Interviewer: What surface does this minibinder cover?

Designer: A largely hydrophobic face, formed mostly by helices, on an XRE family transcriptional regulator from Bacteroidota. The structures we discuss are predicted, and every change in binding is computed from them rather than measured.

Interviewer: Here is the target: MTDKSYIDWHQMSDKALGEVIGNFINHHRLQQNLSQEEVSSRASISRSTLSLLEKGEKVNVGTLIQVLRVLNLLYVFDMFKVEQQISPIAALKAASKQRQKASPSKNIEQKKDDLGW

And the 63-residue starting binder: SNEELRRDIREFYEWLQEAFKNGEDSVSLAEVIRRAGRIAKKHDMSAEEAIELALGAILKASQ

In silico complex, binder last:
Amino acid sequence: MTDKSYIDWHQMSDKALGEVIGNFINHHRLQQNLSQEEVSSRASISRSTLSLLEKGEKVNVGTLIQVLRVLNLLYVFDMFKVEQQISPIAALKAASKQRQKASPSKNIEQKKDDLGW
Amino acid sequence: SNEELRRDIREFYEWLQEAFKNGEDSVSLAEVIRRAGRIAKKHDMSAEEAIELALGAILKASQ
């Protein structure tokens, strides 16, 4: 990997991808001042399982979901609001606010997708 | 563009939801990450943003 701020995803091996995920989990656990014991207990997995996950080993979707729920990494979903739901408030704001360039929201009336606006 | 980004994320999430119908065991984490990474590369998102996109989608699809 030549630049730590940019990753060529399609060229990475499955093991390298797992290591990126493990490092991400490790970083957020430490950022929240949580021990492996605390996180693994709340996620209903063994501490050794979490340790392997953070090293990029035994990284599977099911285990990852259990850990993600404990770390509460749901704030990323704000980027998905436009995709998942149709908000009556968002519809009204799109009709009245002209533009909101600083927001990733796609509540613009001119949209052609099935949001209906 | 934000409109193109939203469409790419929607298609990715729809693919993931379909994949989850066969059980979480059948979903390749590597494939999820590669798809999120392609979106991130296309839209000049950081590596952290790509990981957040992938993991957020996984968590959301599990609910």
């Amino acid at each position: 990997m030549t630049d730590k701020s940019y990753i060529d995803w399609h060229q990475m091996s499955d093991k390298a991808l797992g290591e990126v995920i493990g490092n991400f989990i490790n970083h957020h656990r430490l950022q929240q001042n949580l021990s492996q014991e605390e996180v693994s207990s709340r996620a209903s997995i063994s501490r050794s399982t979490l340790s392997l996950l953070e090293k990029g080993e035994k990284v599977n979707v099911g285990t990852l979901i259990q850990v993600l729920r404990v770390l509460n990494l749901l704030y990323v979903f704000d980027m998905f609001k436009v995709e998942q739901q149709i908000s009556p408030i968002a519809a009204l704001k799109a009709a009245s606010k002209q533009r909101q360039k600083a927001s990733p929201s796609k509540n613009i009336e001119q949209k052609k997708d099935d949001l209906g606006w | 563009s934000n409109e193109e980004l939203r469409r790419d994320i929607r298609e990715f999430y729809e693919w993931l939801q379909e994949a989850f119908k066969n059980g979480e065991d059948s979903v390749s984490l590597a494939e999820v990450i590669r798809r999120a990474g392609r979106i991130a590369k296309k839209h000049d998102m950081s590596a952290e943003e790509a990981i957040e996109l992938a993991l957020g989608a996984i968590l959301k699809a599990s609910q």

How do they meet?

Designer: The binder's third helix lays I51, L55 and L59 across target residues including W9, F24 and L68. Its second helix sets I33 against target W9, L17 and I21, while its first reaches target V61, I65 and F80. Each mutant is made from the running best and compared with it.

Interviewer: What does R6->D do in the binder's first helix?

Designer: It is predicted to bind worse. The arginine only grazes target E83 and L115, whereas aspartate hydrogen-bonds to target S87. The binder shifts, however, and loses contacts with target I65 and V59, which may outweigh the new bond.

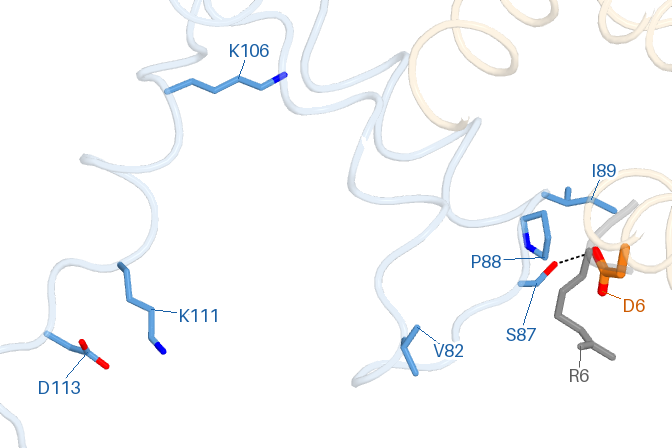
R6->D near target V82, S87 and P88, with the old side chain gray, the new one orange and target residues blue. Each close-up shows one of several predicted models, with close polar atoms joined by dashes; a bond that most other predictions lack is treated as absent in the text.

Interviewer: And S46->A/I51->L/L55->I/S62->A, in and just before the third helix?

Designer: Predicted affinity is far lower. Originally, binder I51 and L55 both rest against target F24, and binder S62 hydrogen-bonds to target R69. The mutant cannot be placed reliably. Altered branching might spoil the fit, but no single substitution can be blamed.

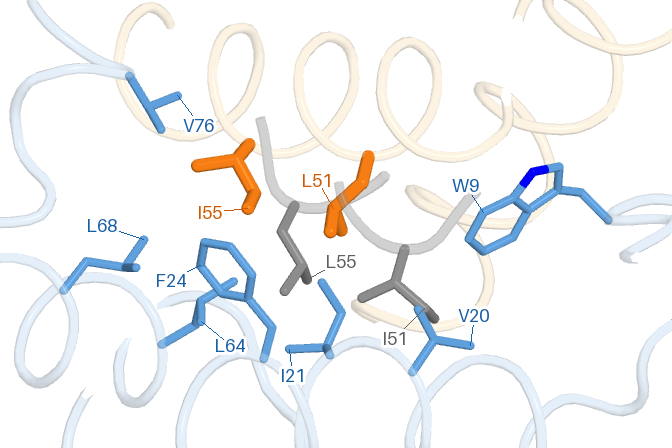
L55->I and I51->L with target W9, I21, F24 and L68.

Interviewer: What about A47->H, at the start of that helix?

Designer: Predicted binding is weaker. Alanine lies against target W9, and the mutant's position is uncertain. A rigid ring may fit poorly there, though there are no new contacts to confirm it.

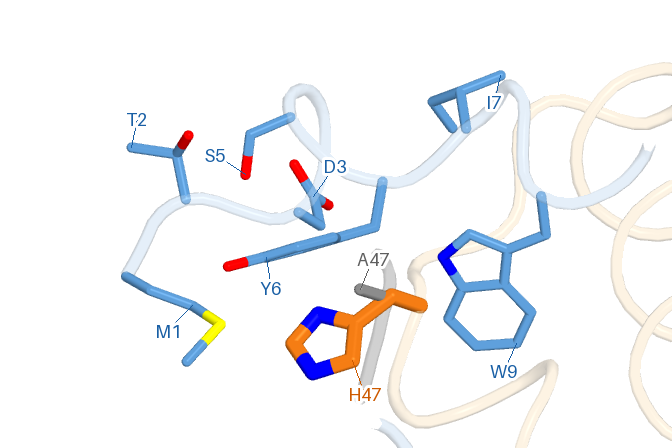
A47->H beside target Y6, I7 and W9.

Interviewer: And S62->N at the other end?

Designer: It is predicted to bind far more weakly. Serine touches target I65 as well as bonding to R69. Asparagine is also polar but larger, so crowding is possible; without a dependable pose, that remains a guess.

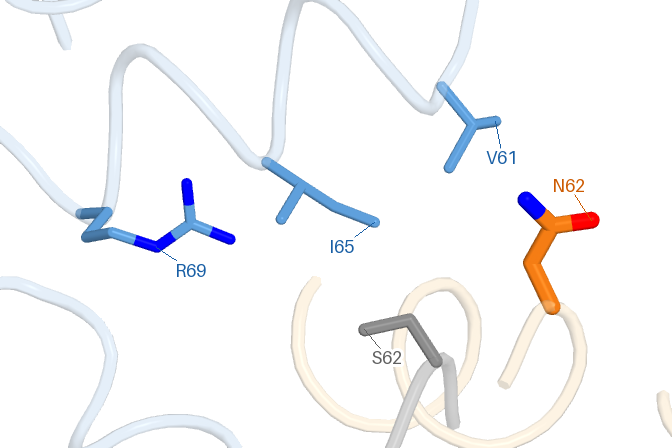
S62->N near target V61, I65 and R69.

Interviewer: How does L59->F fare in the same helix?

Designer: The modelled interaction gets weaker. Leucine nestles among target L68, R69 and L74. The phenylalanine mutant has no clear placement, perhaps because a broad, flat ring does not suit that space.

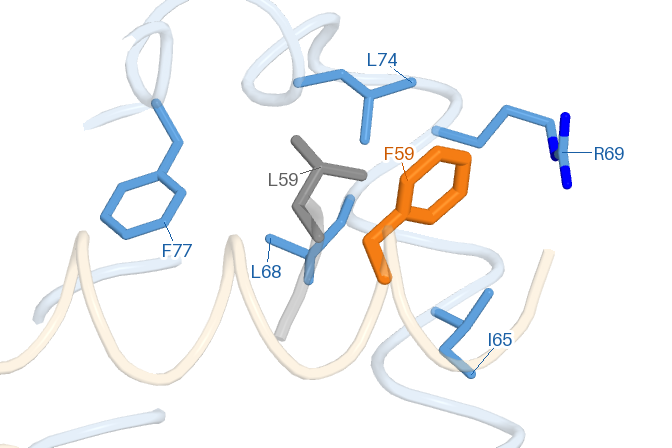
L59->F among target L68, R69, L74 and F77.

Interviewer: What happens with R6->I/F20->H/L53->V/Q63->E?

Designer: This mutant is predicted to bind far worse, and its arrangement is unresolved. Binder R6 and Q63 start on the fringe, but F20 covers target V61 and I65, and binder L53 meets target F80. Disturbing those hydrophobic contacts is a plausible cause.

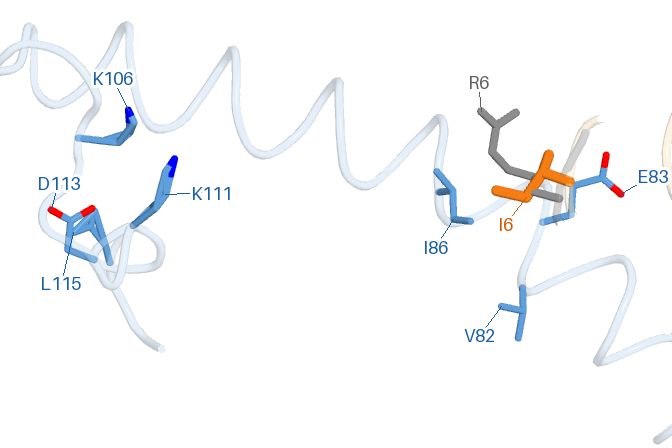
R6->I near target V82, E83 and L115.

Interviewer: And E52->F/L53->N/L55->N/I58->L, all in the third helix?

Designer: Predicted binding is much weaker, again with no trustworthy pose. Binder L55 normally sits among target I21, F24, L64 and L68. Polar amides there and opposite target F80 would probably be costly to bury. The starting design remains the running best.

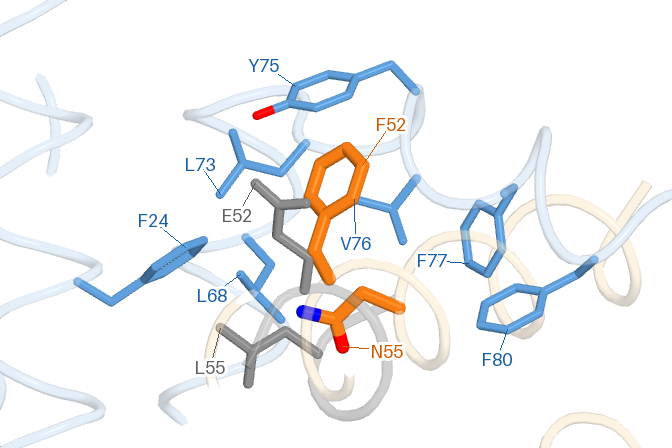
L55->N and E52->F, with the mutant laid onto the earlier pose, near target F24, L68 and V76.

Interviewer: What does I33->M do in the second helix?

Designer: It is predicted to bind far more tightly and becomes the running best. Methionine keeps the contacts with target W9, L17 and I21 and adds V20. Its longer, flexible chain seems to fill this hydrophobic patch better, even though the binder shifts and sheds contacts elsewhere, including that of binder I9 with target F80.

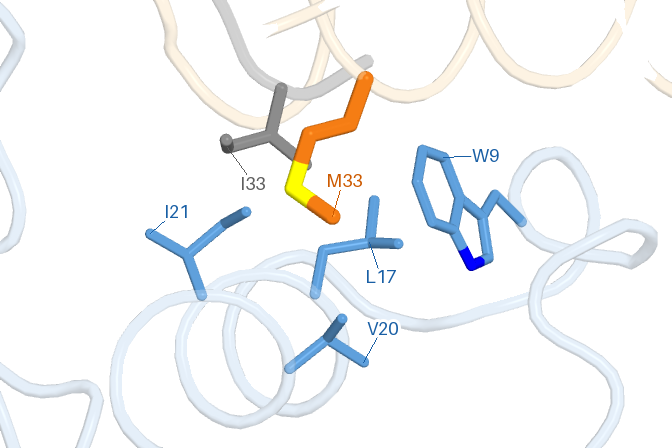
I33->M against target W9, L17, V20 and I21.

Interviewer: What about A47->E?

Designer: Predicted affinity is higher, so it is carried forward. In the running best, the alanine touches target Y6. With another shift in pose, glutamate lies against target W9 and hydrogen-bonds to it. A carboxylate can accept a bond from tryptophan's ring NH, which may explain why it fares differently from histidine, although that was tried on the starting design.

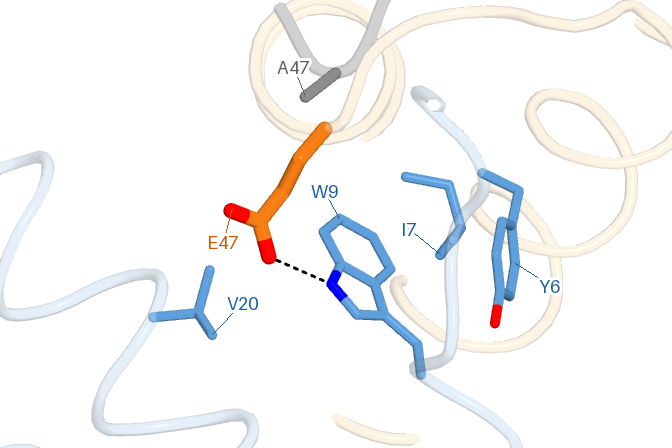
A47->E with target Y6, I7, W9 and V20.

Interviewer: And D25->S, in the loop after the first helix?

Designer: Predicted binding is about the same, and the running best stays. Aspartate only brushes target N60, and serine finds no lasting partner, so little appears to be at stake.

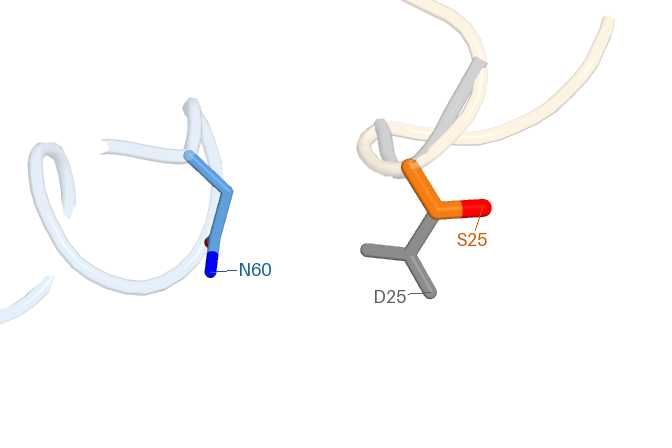
D25->S beside target N60.

Interviewer: How about F20->L/M33->A/E47->A/E52->K?

Designer: The modelled interaction gets much weaker. Binder A33 falls short of target V20, and binder A47 cannot make the hydrogen bond to target W9. The new leucine trades target I65 for V61, while the lysine gains a bond to target Y75. Removing both earlier gains is the likeliest cause, though the pose also moves.

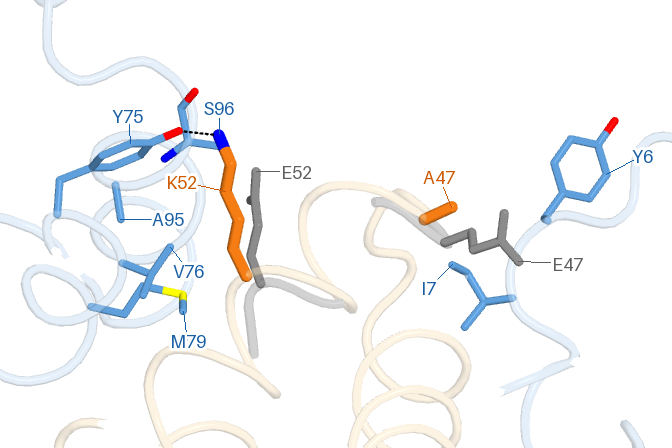
E52->K and E47->A with target Y6, Y75, V76 and S96.

Interviewer: What about I9->K/Y13->L/G56->A/K60->L, across the first and third helices?

Designer: This mutant is predicted to bind better and becomes the running best. Binder positions 9 and 13 have no stable contacts beforehand; now both reach target F80, and the lysine hydrogen-bonds to the backbone of target M79. Alanine meets target V76, F77 and F80, where glycine hardly made contact, and binder L60 adds target F77 to the existing F80 contact. Together they appear to enclose this aromatic patch more fully.

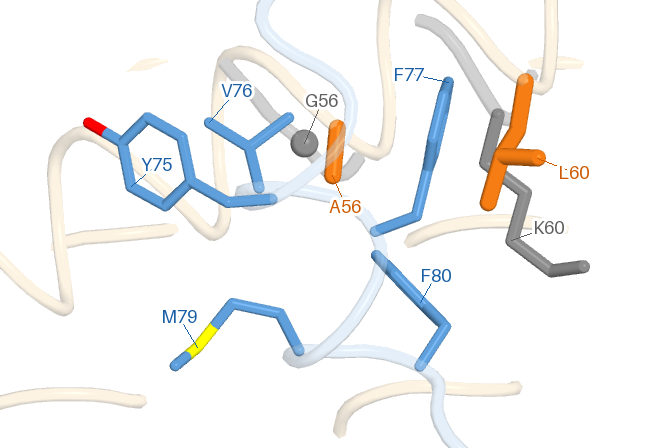
G56->A and K60->L against target V76, F77 and F80.

Interviewer: And M45->L/S46->T/E47->A/S62->A?

Designer: Predicted affinity is essentially unchanged, so these are not kept. The alanines give up hydrogen bonds to target W9 and R69, while the backbone of binder L45, in a loop, gains one to target Y6. That may compensate. Neither lost bond seems indispensable here, which suggests that S62->N suffers from more than a missing hydroxyl.

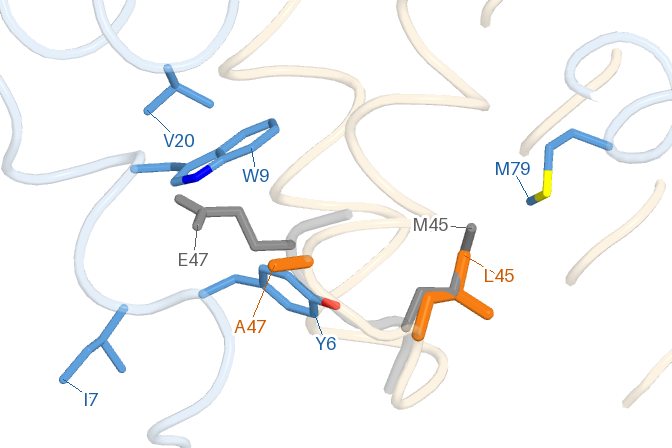
E47->A and M45->L near target Y6, I7 and W9.

Interviewer: What does L60->A do alone?

Designer: It is predicted to bind more weakly. Leucine spans target F77 and F80, and alanine holds neither. Gains elsewhere on the third helix do not make up the difference, which supports a contribution from the leucine itself.

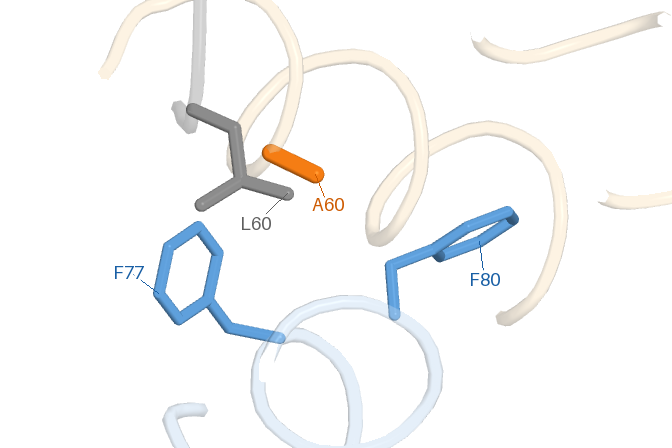
L60->A beside target F77 and F80.

Interviewer: And A30->W in the second helix?

Designer: Predicted affinity is much lower. Alanine touches target D14, and tryptophan extends to target L17 and G18 too. But neighboring binder L29 loses target I21 and V59, so the bulky ring may disrupt the packing beside it.

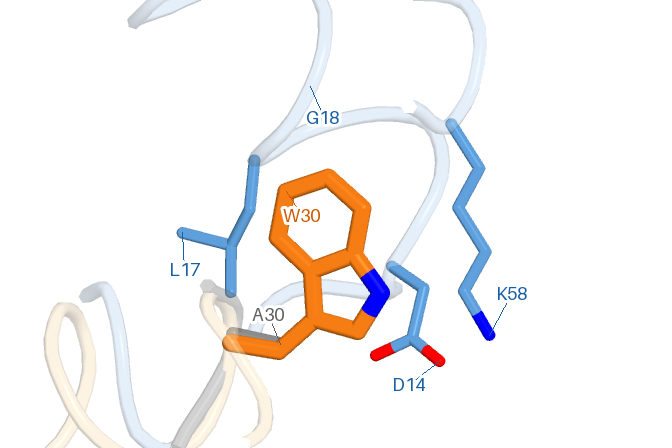
A30->W with target D14, L17, G18 and K58.

Interviewer: How does M33->A/E52->M/L55->F/L59->I fare?

Designer: It is predicted to bind far worse. Phenylalanine reaches more of the target than leucine, adding I21, I25 and L64. However, binder position 33 again loses target V20, and the binder's first loop loses contacts with target I65 and G62. Shortening the methionine may matter, but these substitutions cannot be separated.

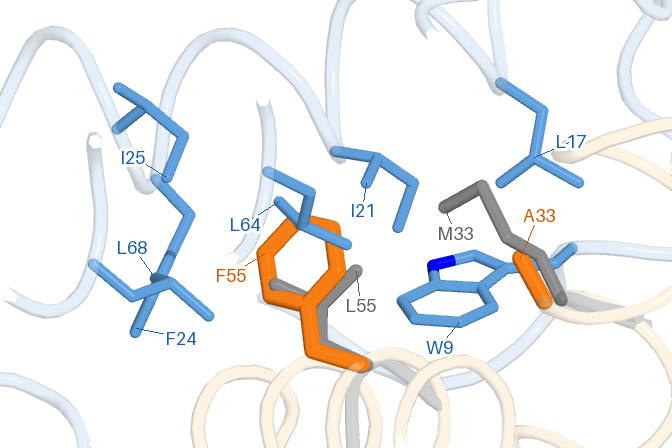
L55->F and M33->A, with the old binder laid onto the new pose, among target W9, I21, F24 and L64.

Interviewer: What about M33->Q?

Designer: Predicted binding is far weaker. Glutamine is similar in length to methionine, yet keeps no consistent contact with target W9, L17, V20 or I21. The binder moves and loses other contacts too. This patch apparently needs a nonpolar side chain as well as reach.

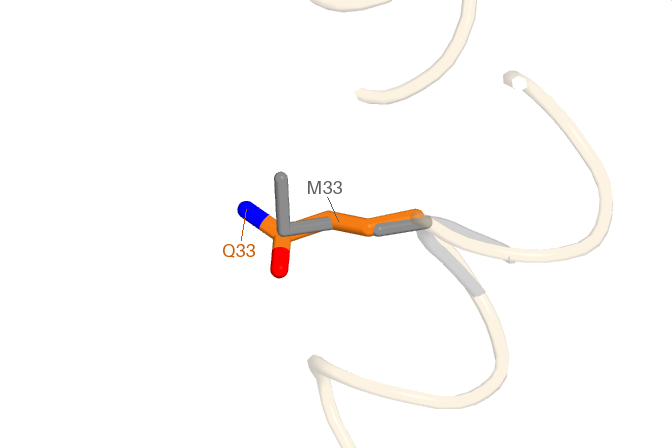
M33->Q, with the old binder laid onto the new pose and no target residue close enough to be drawn.

Interviewer: Which design is best overall?

Designer: The one carrying I9->K/Y13->L/I33->M/A47->E/G56->A/K60->L, which has a confidently modelled interface and is predicted to bind far better than the start: SNEELRRDKREFLEWLQEAFKNGEDSVSLAEVMRRAGRIAKKHDMSEEEAIELALAAILLASQ

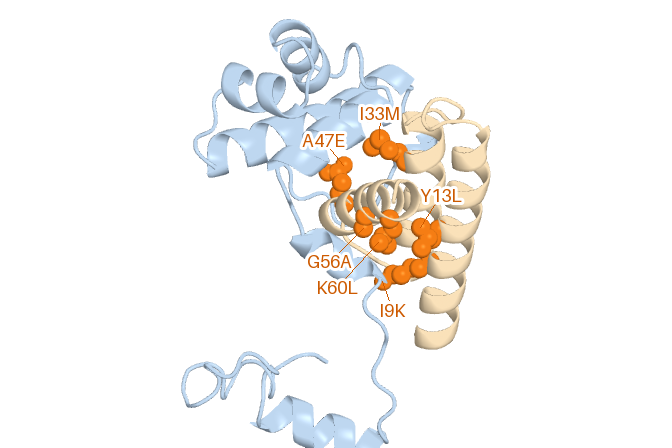
The final complex, with the target pale blue, the binder pale orange and side chains that differ from the start as orange spheres.

Interviewer: So what does this target want from a binder?

Designer: The predictions favor closely fitted hydrophobic side chains. The clearest case is methionine at binder position 33, against target W9, L17, V20 and I21. Around target F77 and F80, they favor leucine at binder position 60, with binder K9, L13 and A56 supported only as part of a group. Binder I51, L55 and L59 cover the surface between these patches and are best retained. At the edges, glutamate suits binder position 47 and a small residue suits 62, though their hydrogen bonds appear replaceable.

The predictions argue against shortening binder M33, putting polar amides on the hydrophobic face, or introducing the rings tried at binder positions 30, 47 and 59. A side chain that touches more of the target can still lower predicted affinity, so check what its neighbors lose.